Changing a nanobody against a CdiI immunity protein

Target sequence: MFIVYLWDKVVGESITALEDFPGNESFLIRDDRCRYPLLSELSNCDMEIFSDEQLGELREEISNLMRYELSGQDVQDYLLSVIALIDQADSDSKSILFSPF

Starting nanobody sequence: QVQLVESGGGSVQAGGSLRLSCAASGSIFNAYMLAWFRQAPGKGREGVAVIGNSAYYGDAVKGRFTISQDNAKNTLYLQMNSLKPEDTAMYYCAAFIFVRDSNGRERYTPESYWGQGTQVTVSS

The target is a CdiI immunity protein domain-containing protein from Enterobacterales, possibly just one domain of it. The site spans strands carrying Tyr5, Trp7, Glu13, Ser14, Met47, Glu48 and Ile49, loops carrying Lys9, Cys45, Asp46 and Phe101, and Gln54 on a helix. The nanobody reaches it with its three binding loops (CDR1, CDR2 and CDR3) and some framework. Both chains are numbered sequentially, not by an antibody scheme.

All structures and binding effects here are model predictions, not experimental findings. Each mutant changes the nanobody and is compared with the best design so far, initially the starting sequence.

The first mutant has alanine in place of Phe96, a CDR3 residue that rests against the target's Met47. Computed binding goes down sharply, and no reliable bound structure emerges. Alanine's methyl group probably cannot fill the space beside that greasy methionine, so Phe96 stays.

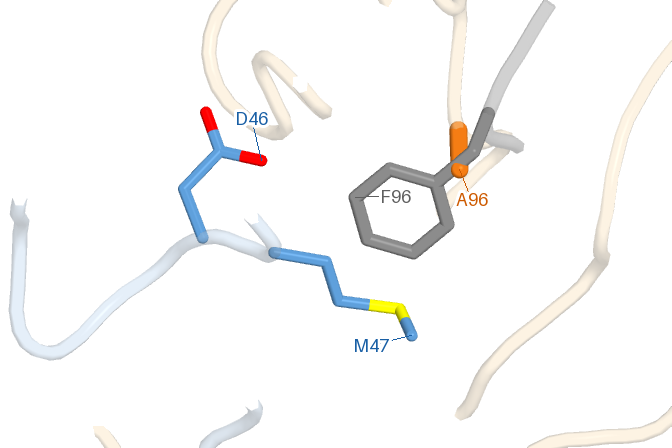
Alanine in place of Phe96, overlaid on the earlier pose near target Asp46 and Met47, with the old side chain gray, the new one orange and target residues blue. In every panel, a dashed line is a polar contact in that particular model; only those that persist from model to model count as bonds in the text.

Next come alanine in place of Tyr32 in CDR1 and histidine in place of Tyr56 in CDR2. Tyr32 hydrogen bonds to the target's Trp7 and Lys9 backbone and touches Lys9 and Gly12. Tyr56 lies against the target's Tyr5, Trp7 and Ser14, bonding to the Ser14 backbone. The pair scores far below the start, with its placement uncertain. Both replacements offer less surface, and either could be responsible.

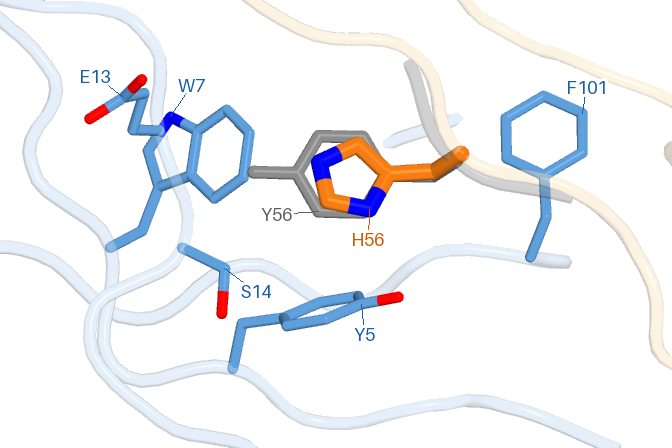
Histidine in place of Tyr56, overlaid on the earlier pose near target Tyr5, Trp7 and Ser14.

Another mutant has threonine in place of Ser54 and tryptophan in place of Tyr108. Ser54, in CDR2, hydrogen bonds to the target's Glu13. Tyr108, in CDR3, touches the target's Gln54, bonds to Glu53, and uses its backbone to bond to Lys9. This is expected to reduce affinity greatly, and the model cannot settle on a complex. Added bulk at either position may be the trouble.

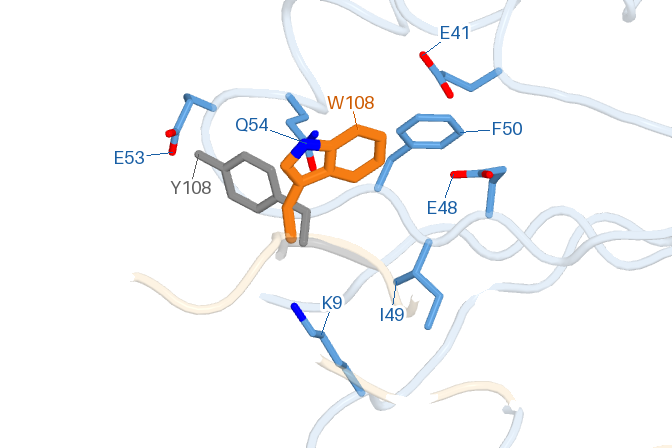
Tryptophan in place of Tyr108, with target Lys9, Glu53 and Gln54.

Histidine in place of Phe98 alters a CDR3 ring that leans on the target's Lys9. Computed binding drops steeply, leaving no dependable pose. Lysine's long hydrocarbon stem may suit a nonpolar ring better than a smaller, polar one.

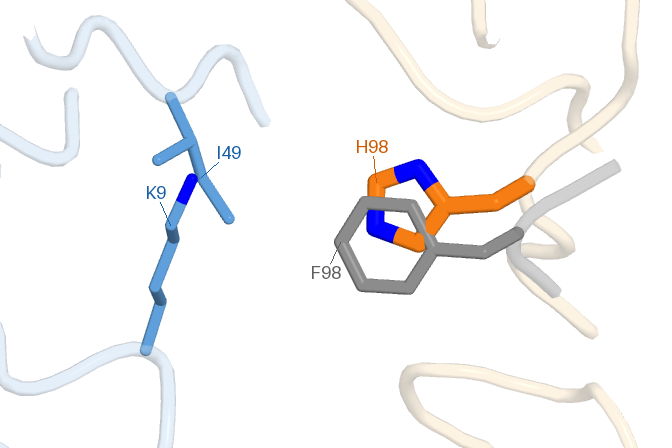
Histidine in place of Phe98, with target Lys9 and Ile49.

Lysine in place of Phe96, the partner of target Met47, is then combined with tryptophan in place of Tyr108, which reaches target Glu53 and Gln54. The mutant scores far below the start and has no clear docking position. Burying a charge against methionine would be costly, but the tryptophan could also be to blame.

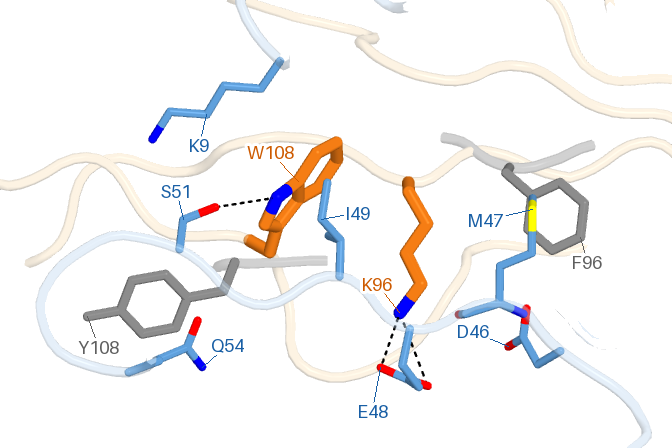
Lysine in place of Phe96 and tryptophan in place of Tyr108, with target Met47, Ile49 and Gln54.

Glutamate in place of Thr109 changes a CDR3 residue that touches the target's Glu48 and Ile49 and hydrogen bonds to the Ile49 backbone. A large loss of affinity is expected, and the bound arrangement becomes uncertain. Glutamate gives up a short hydrogen bond donor and brings negative charge toward Glu48, both plausible penalties.

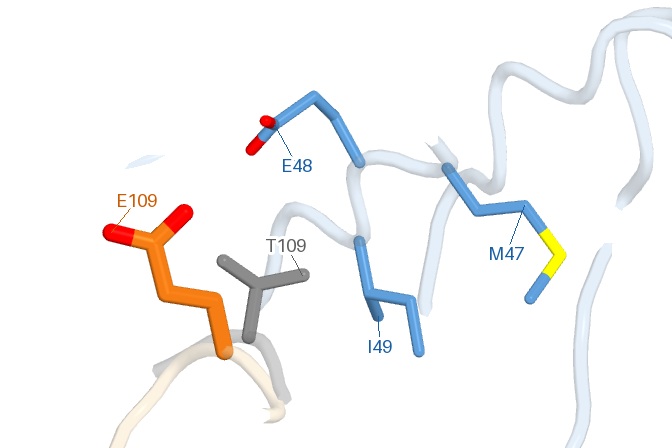
Glutamate in place of Thr109, with target Met47, Glu48 and Ile49.

Methionine in place of Tyr56 arrives with glutamine in place of Tyr108. The first tyrosine covers target Tyr5, Trp7 and Ser14, and the second meets target Glu53 and Gln54. Computed binding falls a long way, with no trustworthy structure to inspect. Flexible chains may be poor substitutes for flat rings, though their separate effects are unknown.

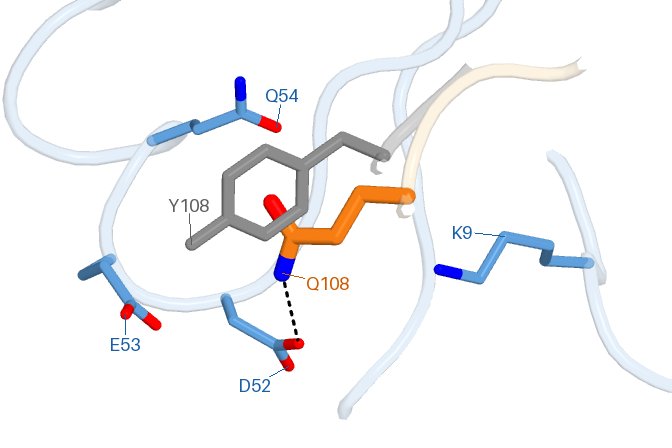
Glutamine in place of Tyr108, with target Lys9, Glu53 and Gln54.

Now methionine in place of Leu34 is paired with alanine in place of Ser54. Leu34, in CDR1, has no steady contact with the target, while Ser54 bonds to its Glu13. This mutant scores above the start and becomes the best design so far, carrying both changes forward. Met34 also stays off the target, Ala54 only grazes target Gly12 and Glu13, and the nanobody's Tyr56 gains another hydrogen bond to Ser14. The serine's bond appears dispensable, and CDR2 may sit better without it, but neither change can be credited alone.

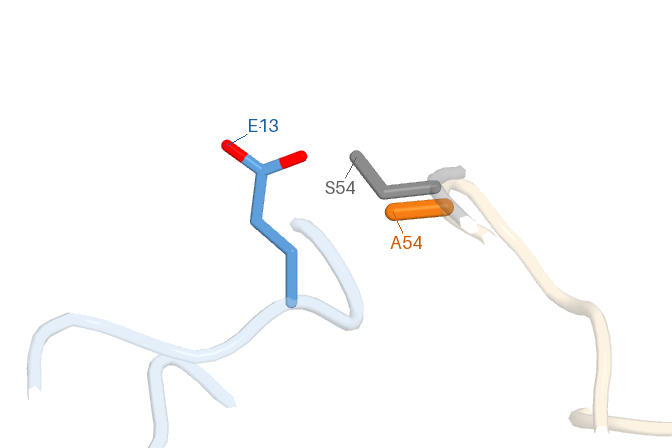
Alanine in place of Ser54, with target Glu13.

Glutamate in place of Thr109 returns on this new background, where the threonine still touches target Ile49 and bonds to its backbone. It is again expected to reduce affinity severely, with no convincing complex. The repeat suggests a local mismatch between a longer, acidic side chain and this stretch of the target.

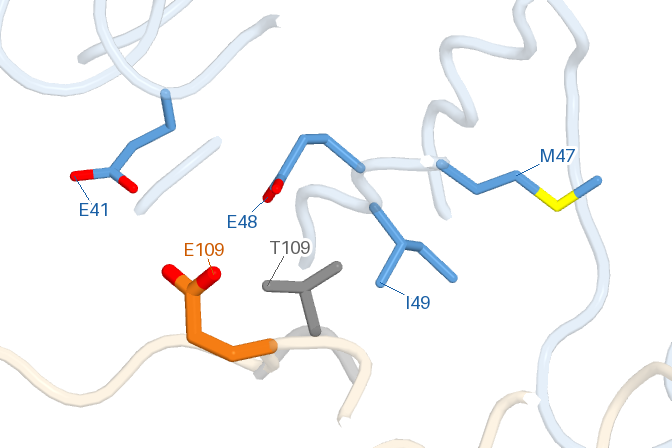
Glutamate in place of Thr109, with target Glu41, Glu48 and Ile49.

The following mutant has aspartate in place of Tyr108 and lysine in place of Thr109. Tyr108 now lies along target Ser51, Asp52 and Gln54 and bonds to Lys9 and Glu53, while Thr109 holds Ile49. Computed binding goes far down. Asp108 merely brushes target Ile49 and Gln54, and Lys109 hardly reaches Glu48. Elsewhere, the nanobody's Phe98 and Glu106 pick up target Ile49 and Lys9, but Tyr32 and Tyr56 lose Trp7, and Asn53 loses Val11. Offering a positive charge to an acidic patch apparently does not make up for the lost fit.

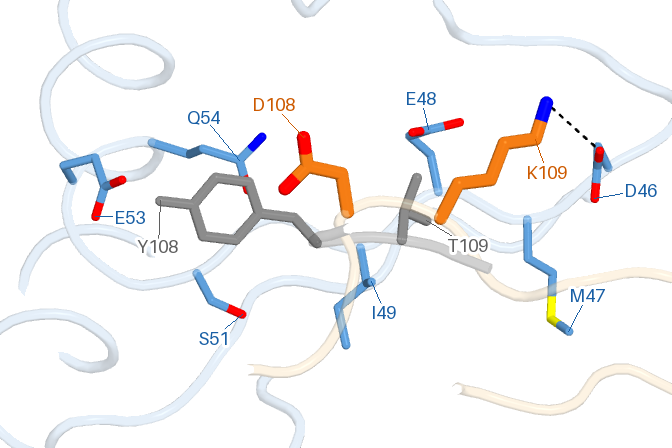
Aspartate in place of Tyr108 and lysine in place of Thr109, with target Glu48, Ile49 and Gln54.

Tryptophan in place of Tyr56 comes with valine in place of Arg107. Tyr56 rests on target Tyr5 and Trp7 and bonds to Ser14, whereas Arg107, in CDR3, only skims target Lys9. The result scores far below the best design so far, and its pose is unresolved. Tryptophan lacks tyrosine's hydroxyl and may crowd the site, though losing a positive charge against an acidic target could matter too.

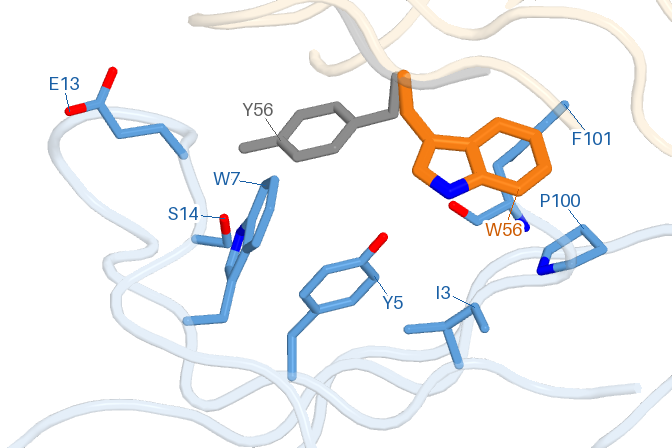
Tryptophan in place of Tyr56, overlaid on the earlier pose near target Tyr5, Trp7 and Ser14.

Isoleucine in place of Ala35, which sits against the target's Phe101, is tried with lysine in place of Tyr108, which spans target Ser51 to Gln54. Computed binding goes down heavily, and the nanobody cannot be placed reliably. Isoleucine may leave too little room for Phe101, or lysine may fail to replace the tyrosine's broad surface.

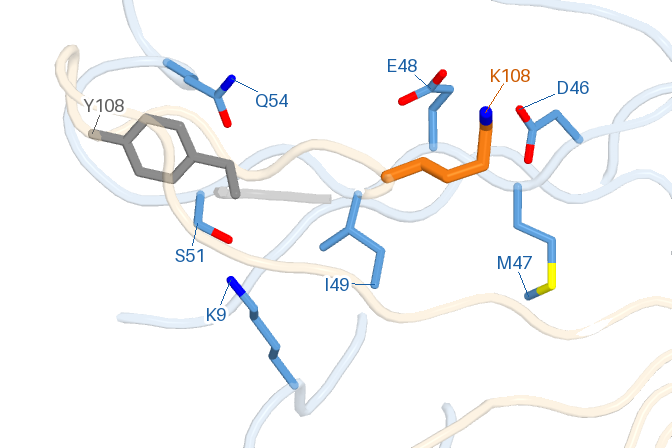
Lysine in place of Tyr108, overlaid on the earlier pose near target Lys9, Ser51 and Gln54.

Aspartate in place of Ala31 changes a CDR1 position with no lasting target contact. It is expected to enhance affinity, and joins Met34 and Ala54 in the best design so far. Asp31 makes no steady contact either, but the pose shifts. The nanobody's Tyr32 lets go of target Trp7 and Lys9, while Asn53 bonds to the Val11 backbone, Phe96 reaches Phe101, and the Gly104 backbone bonds to Gln54. The benefit seems indirect, and the contacts do not explain how aspartate prompts the move.

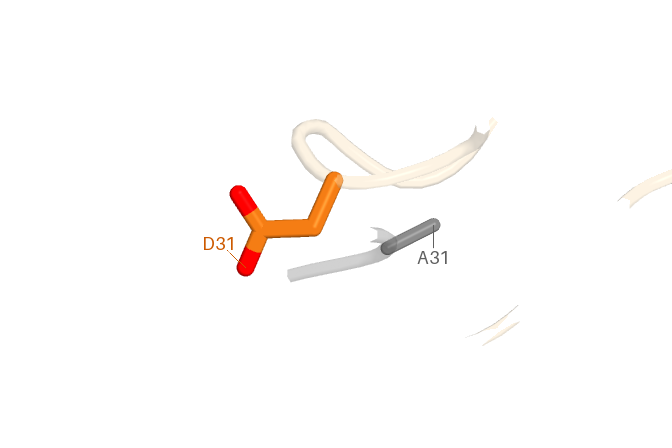
Aspartate in place of Ala31, with no target residue close enough to draw.

From there, glutamine in place of Tyr57 is combined with proline in place of Gly104. Tyr57, in CDR2, lightly touches target Ile3 and Phe101, and Gly104, in CDR3, has its new backbone bond to Gln54. The mutant scores far below the best design so far, without a credible bound pose. Proline stiffens the backbone and lacks an amide hydrogen, so it may disrupt the loop, although the glutamine cannot be ruled out.

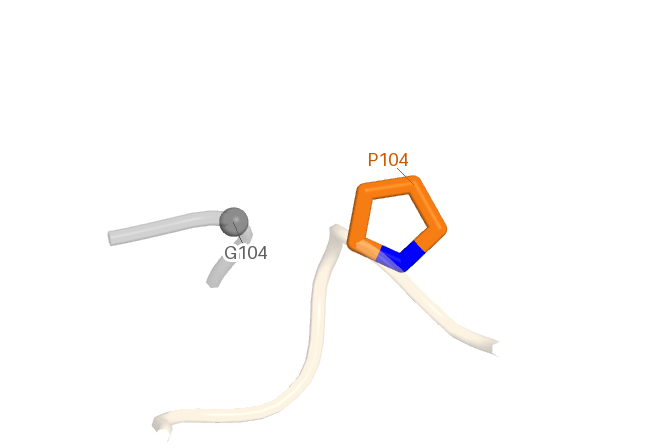
Proline in place of Gly104, overlaid on the earlier pose, with no target residue close enough to draw.

Valine in place of Ile28 trims a CDR1 residue that does not consistently touch the target. Computed binding is about unchanged, and Ile28 is kept. Valine likewise stays clear, and the nanobody's Pro110 loses its contact with target Cys45. A conservative change away from the interface probably has little to act on.

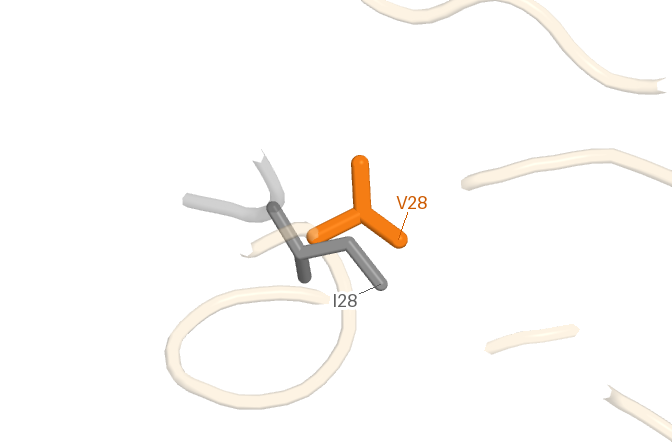
Valine in place of Ile28, with no target residue close enough to draw.

Serine in place of Tyr108 tests that position by itself. In the shifted pose, the tyrosine nestles against target Trp7, Met47 and Ile49, and its backbone pairs with that of Met47. The change is expected to reduce affinity greatly, and no firm pose remains. Serine could still make the backbone bond, so the missing ring and its hydrophobic contacts are the likely cause.

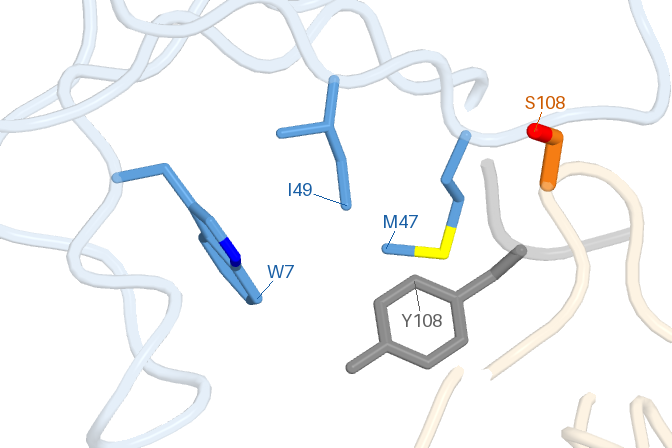
Serine in place of Tyr108, overlaid on the earlier pose near target Trp7, Met47 and Ile49.

Methionine in place of Phe96 is paired with aspartate in place of Ser112. Phe96 touches target Met47 and Phe101, while Ser112, in CDR3, no longer has a steady partner. Computed binding goes up, and both changes are kept. Met96 retains both contacts, Asp112 has no stable one, and the framework's Trp114 gains contact with target Cys45. Position 96 seems to need nonpolar bulk but not a ring, though which change brings the gain is unknown.

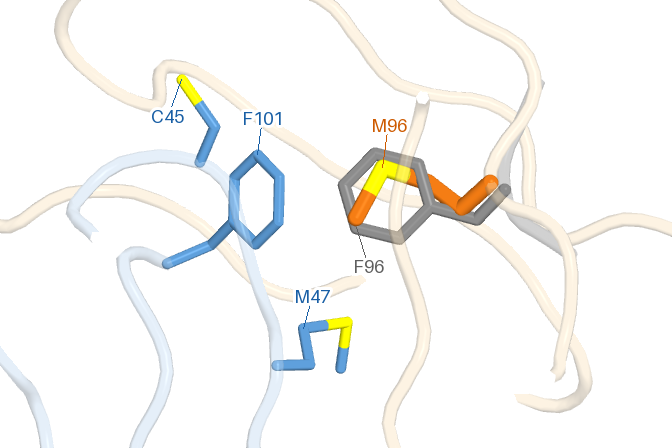
Methionine in place of Phe96, with target Cys45, Met47 and Phe101.

That mutant is the best overall. With Asp31, Met34, Ala54, Met96 and Asp112, it scores far above the start, and its interface is predicted with confidence.

Final nanobody sequence: QVQLVESGGGSVQAGGSLRLSCAASGSIFNDYMMAWFRQAPGKGREGVAVIGNAAYYGDAVKGRFTISQDNAKNTLYLQMNSLKPEDTAMYYCAAMIFVRDSNGRERYTPEDYWGQGTQVTVSS

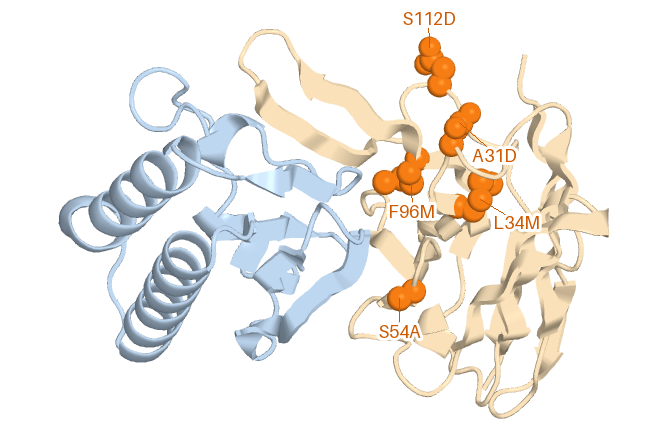
The final complex, with the target pale blue, the nanobody pale orange and the side chains that differ from the start as orange spheres.

The predictions favor a binder that covers the target's Met47 and Phe101 with nonpolar side chains. Here the nanobody's Met33, Ala35, Phe37, Val50 and Met96 share that job, while Phe37, Pro110 and Trp114 meet Cys45. They also favor tyrosine at binder position 108, against Met47 and Ile49, and at 56, against Tyr5, Trp7, Ser14 and Phe101, although 56 was never changed alone.

Polar contacts surround this core. In the final model, the binder's Arg105 and Arg107 form salt bridges with target Glu41, Arg107 also with Glu48, Lys62 with Asp20, and Glu106 with Lys9. Binder residues 106 and 108 pair their backbones with target Ile49 and Met47, while Asn53 bonds to the Val11 backbone, Gly104 to Gln54 and Thr109 to Asp46. Most of these contacts were not tested individually.

The clearest things to avoid are a tiny side chain at binder position 96 or 108, histidine at 98 and glutamate at 109. Paired changes suggest caution with bulk at 35, charge at 96 and proline at 104. Beyond that, the predictions favor preserving the hydrophobic core while exploring its margins, since every improved mutant includes a change at a position with no steady target contact.